# What Does This Target Ask of a Nanobody?

The target is a putative pterin-4-alpha-carbinolamine dehydratase from Spirochaetaceae.

Target sequence: MDKLHMQQCKPCRGDEPALTQDEIELFLEQVPAWKLYQAQEGPRITRGFSFDDFSQALSFTDRVGQLAEQQGHHPRITTEWGKVEVSWWTHKISGLHTNDFIMASRTDKLYDEFSGAAS

Starting nanobody, the first reference, numbered sequentially along the chain: QVQLVESGGGLVQAGGSLRLSCAASGRTSSIYFMGWFRQAPGKERDIVAAIFLDIDFTYYADSVKGRFTISRDNAKNTVYLQMNSLKPEDTAVYYCNARYSGPGGRTEEESWGQGTQVTVSS

Co-folded model of the target and the binder:
Amino acid sequence: MDKLHMQQCKPCRGDEPALTQDEIELFLEQVPAWKLYQAQEGPRITRGFSFDDFSQALSFTDRVGQLAEQQGHHPRITTEWGKVEVSWWTHKISGLHTNDFIMASRTDKLYDEFSGAAS
Amino acid sequence: QVQLVESGGGLVQAGGSLRLSCAASGRTSSIYFMGWFRQAPGKERDIVAAIFLDIDFTYYADSVKGRFTISRDNAKNTVYLQMNSLKPEDTAVYYCNARYSGPGGRTEEESWGQGTQVTVSS
């Protein structure tokens, strides 16, 4: 088992430790298009996705939202004409959890499937 | 506290195989990560393979993918590293590492084994 997108999210208890920096680096190797971003409340991972128009961007946003509901872990999604930015982090620990990387990998897989139909 | 006992190192010819074992004892229920690291003379200690126990996710360094397999036996609190198709560049001291939550859950702690030598001759 070495593919993140095949893993399921598990509920994060508020008393779990956030991932350490070297653990974050291990996971980022699995999702190389995602970037570490330091927000006021702690680190997040983010990726921008490109589309031909707003309609396609909105459709992708909806599918990411459906994925988030299925997995019980929810991102920030910013939708613009031709662009969607998705950010994952875990509020309860003010940082990154393995769920955030599972969802990043699943978001990538979703985009690959979506982009293959839309490109 | 978590204590780690490593075994299985030795001398082997290139192309051969070895299996390393790392047995954990003590406060093992709080372990969330176990991994193998290696250090060759004059080099930094580098990660080889790891497993995140709560999600059963495994990581491999690029240099060992397809040749090495990490696995665990939950009943024995033991992690194994199966090393196949060994190369001279795999020669190093191999260390087991465990990471676990301290009391209260917010403290991250780790333990290291003493290391086991793996030598691969050409």

Structures and effects on binding alike are computed, taken from how a structure prediction model scores the interface; none of them is measured.

## 1. F52->Y

If we make F52->Y, in CDR2, do we lose affinity?

Prediction: Yes, affinity falls, and the reference stays as it is.

In the reference, F52 lies against the target's E23, L26 and F27, which share a helix. For Y52 the model settles on no trustworthy placement, so its new contacts can't be read. One inference is that the added hydroxyl sits poorly beside the greasy L26 and F27.

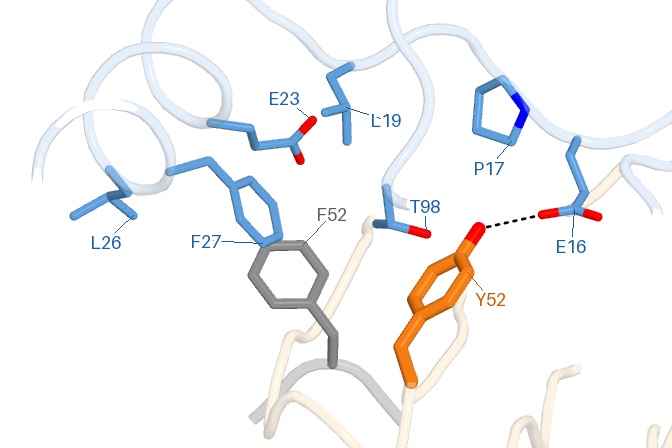
Close-up of F52->Y, old side chain gray, new one orange, with target residues E16, P17, L19, E23, L26, F27 and T98 in blue. Each close-up shows one of several predicted models, with close polar atoms joined by dashes; the text follows the consensus of the predictions, so the two can differ.

## 2. G105->R + R106->E

Is the interaction with the target likely to be reinforced by G105->R + R106->E, two neighbors in CDR3?

Prediction: No, it is likely undermined. The reference is unchanged.

Before the swaps, G105 only grazes the target's D15, E16 and P17, while the side chain of R106 hydrogen-bonds to the backbone of G14 and K92. The model offers no reliable pose for the double variant. E106 reverses a charge close to the acidic D15 and E16, which may be what hurts. R105 arrives in the same round, though, so the blame can't be assigned.

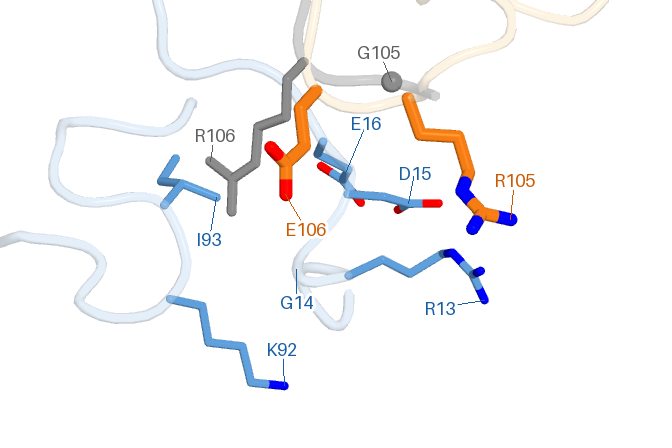
Close-up of G105->R + R106->E with target residues R13, G14, D15, E16, K92 and I93.

## 3. Y59->L + S101->I

Assess whether Y59->L + S101->I, one swap in CDR2 and one in CDR3, damages binding to the target.

Prediction: It does; binding suffers, and the reference holds its place.

Y59 packs against the target's L26 and E29 and also hydrogen-bonds to E29. S101 makes only slight contact with P17. With both swaps in place, the predicted pose is too uncertain to interpret. Leucine is greasy enough for L26, but it has neither the aromatic ring nor the hydroxyl of tyrosine, a plausible reason for the decline. What I101 contributes remains unknown.

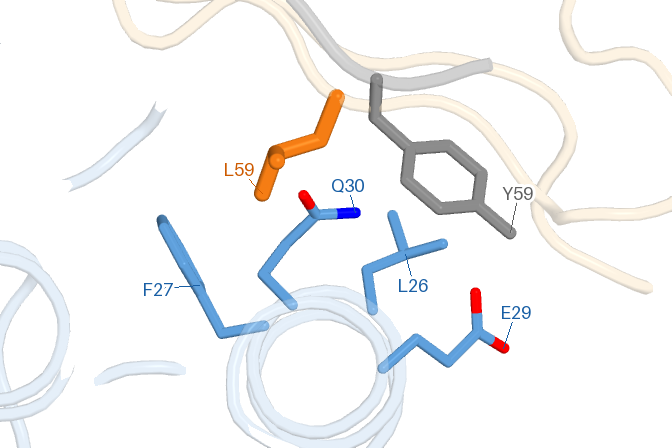
Close-up of Y59->L with target residues L26, F27, E29 and Q30.

## 4. I55->V + R99->W

If you tried I55->V + R99->W in the binder, in CDR2 and CDR3, what outcome for binding would you anticipate?

Prediction: A decline. The reference carries on untouched.

I55 rests on the target's T98. R99 forms salt bridges with D22 and E23, two acids side by side on a helix. No dependable pose emerges for the variant. Tryptophan has no positive charge to offer those acids, so losing the salt bridges is the likelier cause. The shorter V55 could also play a part, and this round can't separate the two.

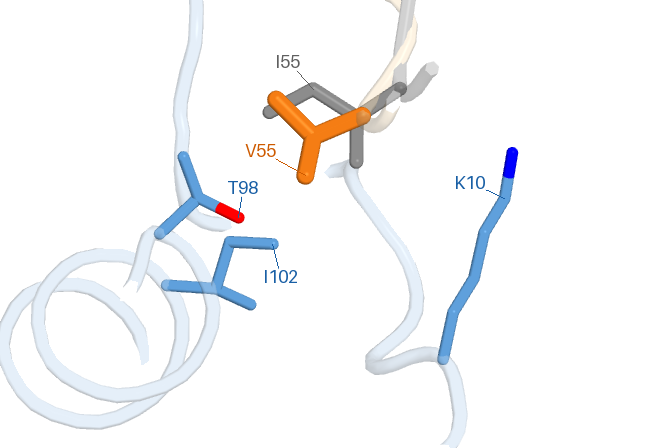
Close-up of I55->V, laid onto the earlier design's pose, with target residues K10, T98 and I102.

## 5. Y59->R

What does Y59->R, in CDR2, do to binding?

Prediction: It weakens binding, so Y59 stays in the reference.

Y59 has the same job as before: packing on the target's L26 and E29, with a hydrogen bond to E29. On charge alone, arginine near E29 looks attractive, yet the model can't place this variant with confidence. Perhaps the aromatic ring is what matters here. Arginine lacks it, as does the leucine tried at this position in round 3.

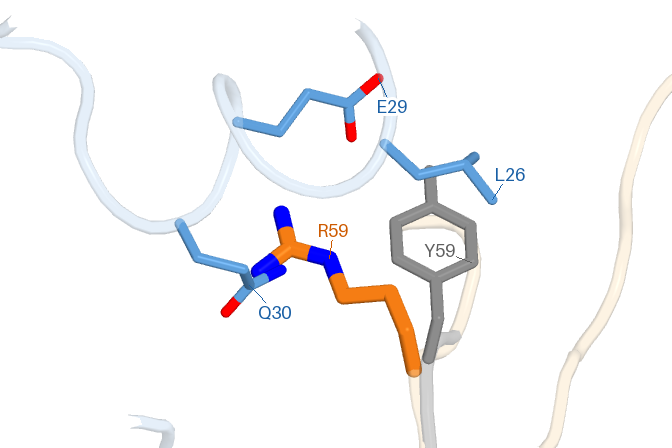
Close-up of Y59->R, laid onto the earlier design's pose, with target residues L26, E29 and Q30.

## 6. G104->N

If we make G104->N, in CDR3, do we lose affinity?

Prediction: No, affinity is kept. The result is level with the reference, which is retained.

G104 comes near the target only at D15, and only just. N104 has a larger, polar side chain, but it finds no lasting partner on the target. A position that touches so little has little to lose or gain, which is probably why the swap hardly registers.

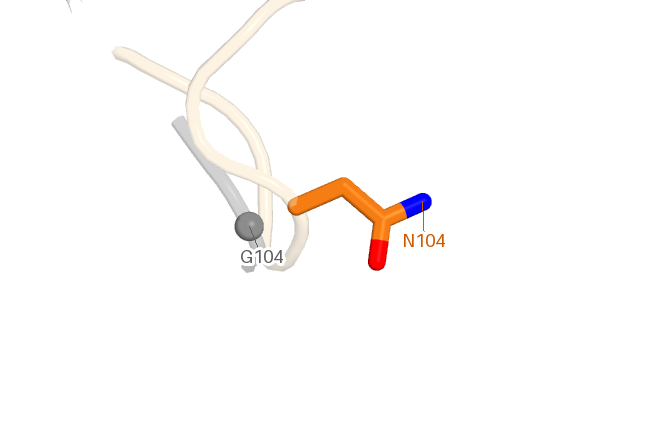
Close-up of G104->N, with no target residue close enough to be drawn.

## 7. D54->E

Is the interaction with the target likely to be reinforced by D54->E, in CDR2?

Prediction: Yes, it is likely reinforced, and E54 enters the reference.

The contacts look the same before and after. The backbone of residue 54 hydrogen-bonds to the target's K10, and its acidic side chain stays near E16, a like charge that should repel it. Glutamate keeps the charge of aspartate on a longer side chain, but the listed contacts don't show why that helps.

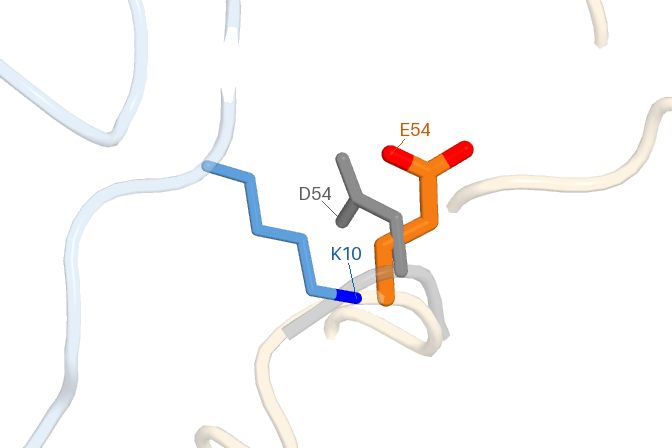
Close-up of D54->E with target residue K10.

## 8. Y32->R

Assess whether Y32->R, in CDR1, damages binding to the target.

Prediction: It doesn't; binding improves, and R32 joins the reference.

Y32 packs on the target's P17 and E23 and hydrogen-bonds to E23. R32 replaces this with a salt bridge to E23. The probable reason is charge: a positive side chain answers the acid directly, where tyrosine could offer only a neutral polar contact.

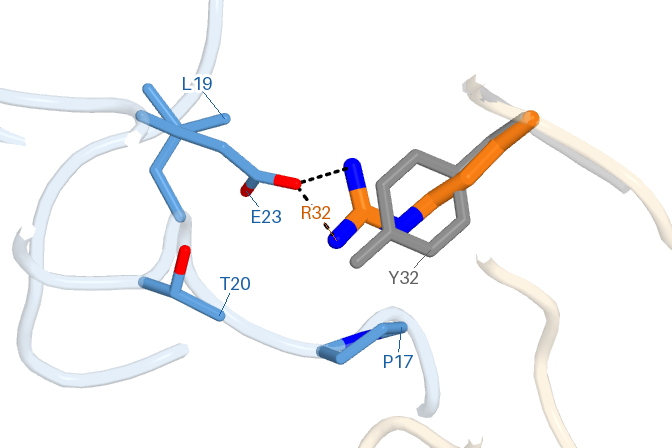
Close-up of Y32->R with target residues P17, L19, T20 and E23.

## 9. R106->K

If you tried R106->K in the binder, in CDR3, what outcome for binding would you anticipate?

Prediction: Essentially no change. The reference keeps R106.

In the current reference, R106 packs against the target's D15; K106 merely brushes it. Elsewhere, the binder's E108 picks up packing on P17. Lysine preserves the positive charge, so a near-neutral result is unsurprising, and the small loss and small gain may offset each other.

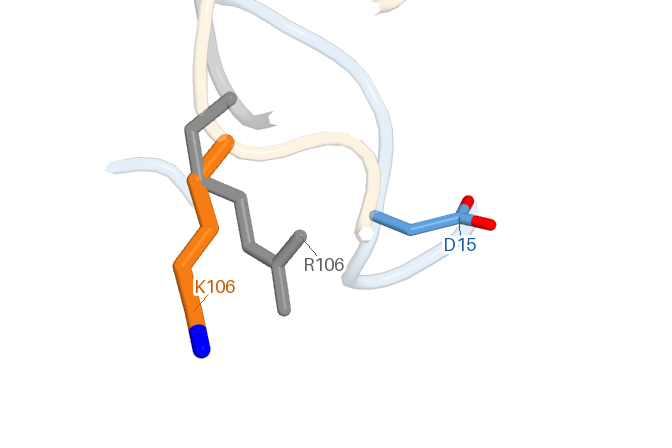
Close-up of R106->K with target residue D15.

## 10. F52->W

What does F52->W, in CDR2, do to binding?

Prediction: It strengthens binding, and W52 becomes part of the reference.

W52 still packs on the target's E23, L26 and F27, as F52 did, and adds a hydrogen bond to E23. In other parts of the interface, the side chain of R106 gains a hydrogen bond to the backbone of G14, while Y59 gives up its packing on E29. Tryptophan's larger aromatic surface is the likely advantage. Polarity alone would not explain it, since tyrosine is polar too and fared worse here, albeit in an earlier reference.

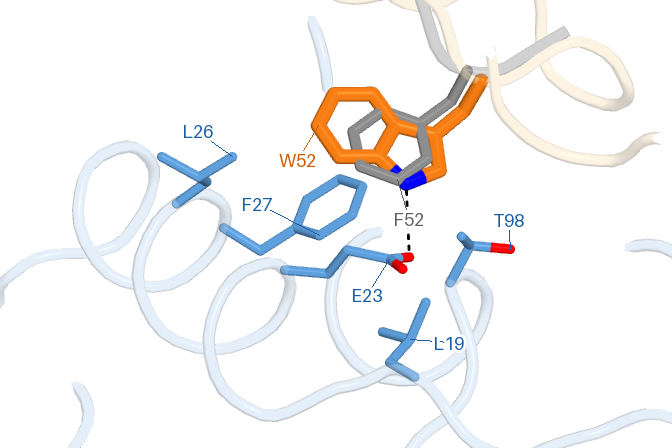
Close-up of F52->W with target residues L19, E23, L26, F27 and T98.

## 11. F57->Y + E108->H

If we make F57->Y + E108->H, in CDR2 and CDR3, do we lose affinity?

Prediction: No, we gain it, and both swaps pass into the reference.

F57 packs on the target's L4, F27 and Q30. Y57 keeps L4 and F27, drops Q30 and reaches D2 and Q7. E108 packs on P17 with its negative charge close to E23; H108 packs on T20 instead. R99 also gains packing on E23, while Y59 loses its hydrogen bond to E29. Removing an acid from the neighborhood of E23 could well help, but the two swaps were never tested apart, so neither earns the credit alone.

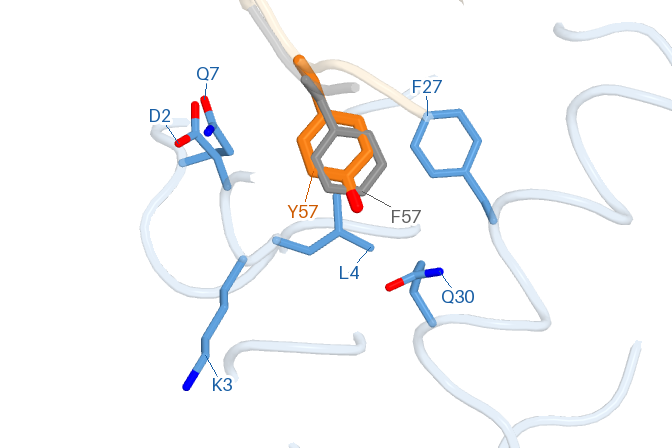
Close-up of F57->Y with target residues D2, K3, L4, Q7, F27 and Q30.

## 12. R106->S

Is the interaction with the target likely to be reinforced by R106->S, in CDR3?

Prediction: No, it is likely left as is, and so is the reference.

By now R106 meets the target through a hydrogen bond between its own backbone and that of D15. S106 keeps this bond and also packs on D15. Since the main contact doesn't run through the side chain, trading a long, charged one for a small, polar one probably costs little.

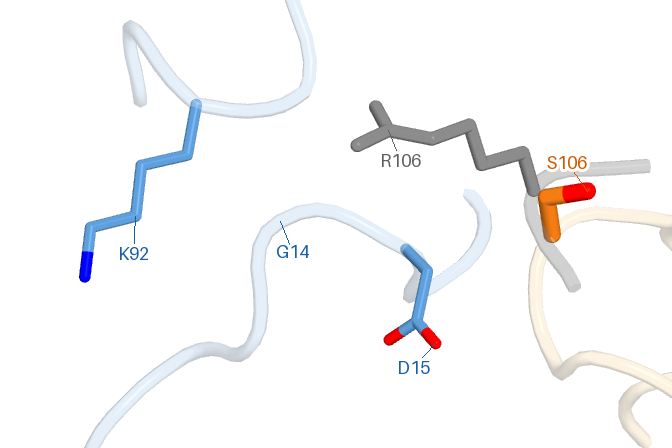
Close-up of R106->S with target residues G14, D15 and K92.

## 13. G104->T

Assess whether G104->T, in CDR3, damages binding to the target.

Prediction: It doesn't; binding is stable, and G104 remains in the reference.

Neither G104 nor T104 holds a consistent contact with the target. As with asparagine in round 6, the added bulk appears to meet nothing, which would account for the flat result.

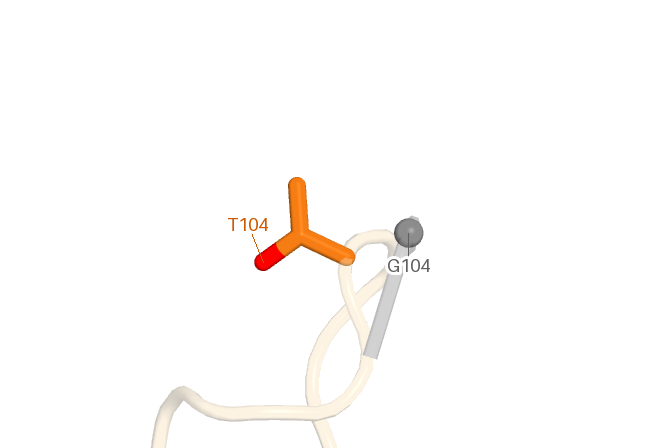
Close-up of G104->T, with no target residue close enough to be drawn.

## 14. T107->S

If you tried T107->S in the binder, in CDR3, what outcome for binding would you anticipate?

Prediction: Essentially no change. The reference is kept.

T107 lies at the margin of the interface, just within reach of the target's P17, and S107 is no closer. The two side chains are both small and carry a hydroxyl, so similar behavior is a reasonable inference.

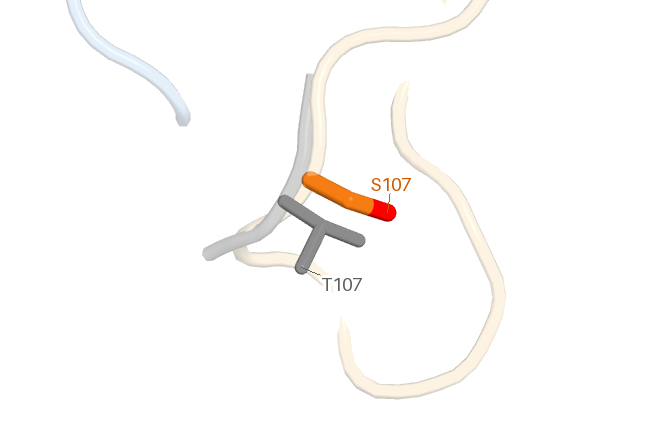
Close-up of T107->S, with no target residue close enough to be drawn.

## 15. F33->M + R99->M

What does F33->M + R99->M, in CDR1 and CDR3, do to binding?

Prediction: It weakens binding by a large margin, so neither swap is carried forward.

F33 packs on the target's E23, and M33 scarcely reaches it. R99 has salt bridges to D22 and E23, a hydrogen bond to T20 and packing on E23; M99 retains only the packing. Some contacts do appear: the side chain of R32 hydrogen-bonds to the backbone of P17, and Y59 again packs on and hydrogen-bonds to E29. They don't make up the loss. The missing positive charge beside two acids is the likeliest cause, though M33 may share in it.

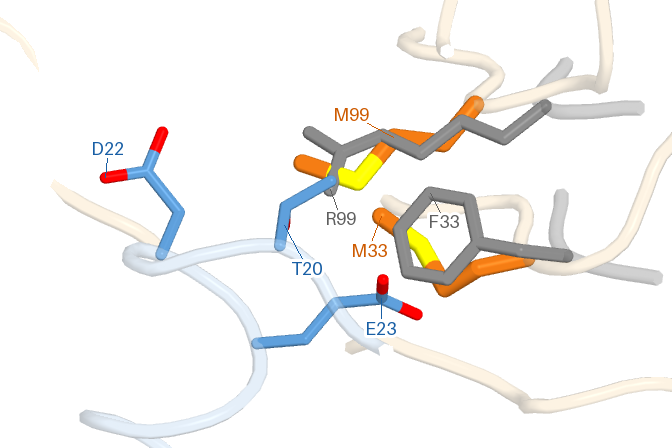
Close-up of F33->M + R99->M with target residues T20, D22 and E23.

## 16. R32->A

If we make R32->A, in CDR1, do we lose affinity?

Prediction: Yes, affinity falls, and R32 stays.

In the reference, R32 packs on the target's P17 and forms a salt bridge with E23. A32 holds no steady contact with the target at all. Alanine is small and uncharged, so it can't replace the salt bridge, which probably explains the drop.

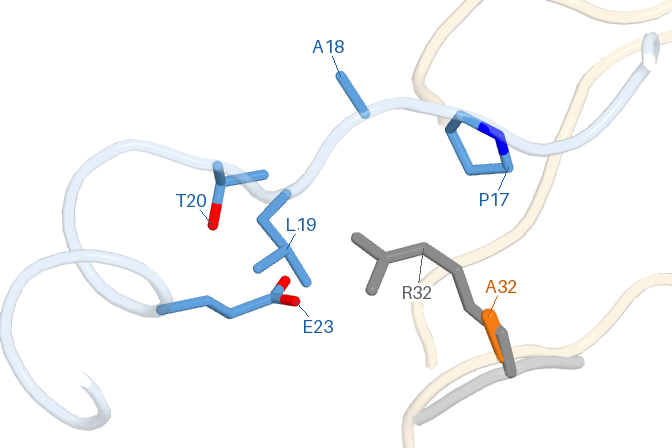
Close-up of R32->A with target residues P17, A18, L19, T20 and E23.

## The design that remains

The overall best is the reference as it stood after round 11, carrying Y32->R, F52->W, D54->E, F57->Y and E108->H. It is predicted to bind far better than the starting nanobody, through an interface modelled with moderate confidence. Whether it binds in reality is unknown.

Final sequence: QVQLVESGGGLVQAGGSLRLSCAASGRTSSIRFMGWFRQAPGKERDIVAAIWLEIDYTYYADSVKGRFTISRDNAKNTVYLQMNSLKPEDTAVYYCNARYSGPGGRTHEESWGQGTQVTVSS

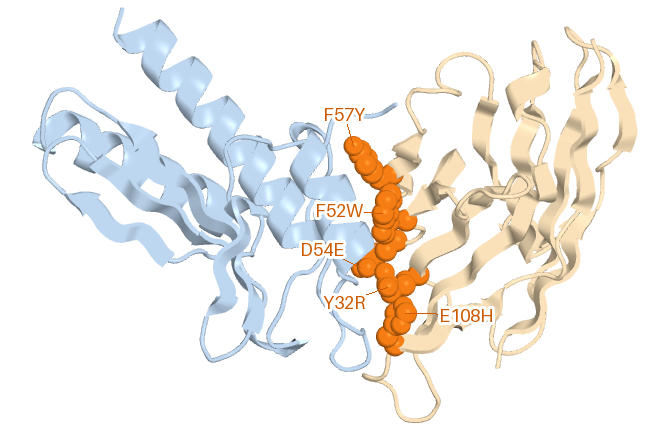
The whole final complex, target pale blue and binder pale orange, with the side chains that differ from the start as orange spheres.

## What does this target want from a binder?

The predictions favor positive charge facing the target's acidic D22 and E23. R32 does better than tyrosine or alanine. R99 looks just as important, but both of its replacements, tryptophan and methionine, were tested alongside a second swap.

They also favor broad aromatic surface over L26 and F27. At position 52, tryptophan beats phenylalanine, while tyrosine falls short of it. Y59 is best left alone: arginine weakens predicted binding, and leucine does so in company with I101. Y57 fits well against L4 and F27, but its benefit can't be told apart from that of H108. F33 and I55 seem worth keeping, though each was changed only together with R99.

At position 54, glutamate is preferred to aspartate for reasons the contacts leave open. Positions 104, 106 and 107 tolerate the modest swaps tried there, so they offer little leverage.

What should a designer avoid? Above all, stripping the positive charge that faces D22 and E23, or giving up the aromatic rings at 52 and 59. More tentatively, avoid placing acids near the target's own: E106 appeared in a losing pair, and E108 was replaced in a winning one. E54 shows that this is no firm rule, since it sits near E16 and is still favored.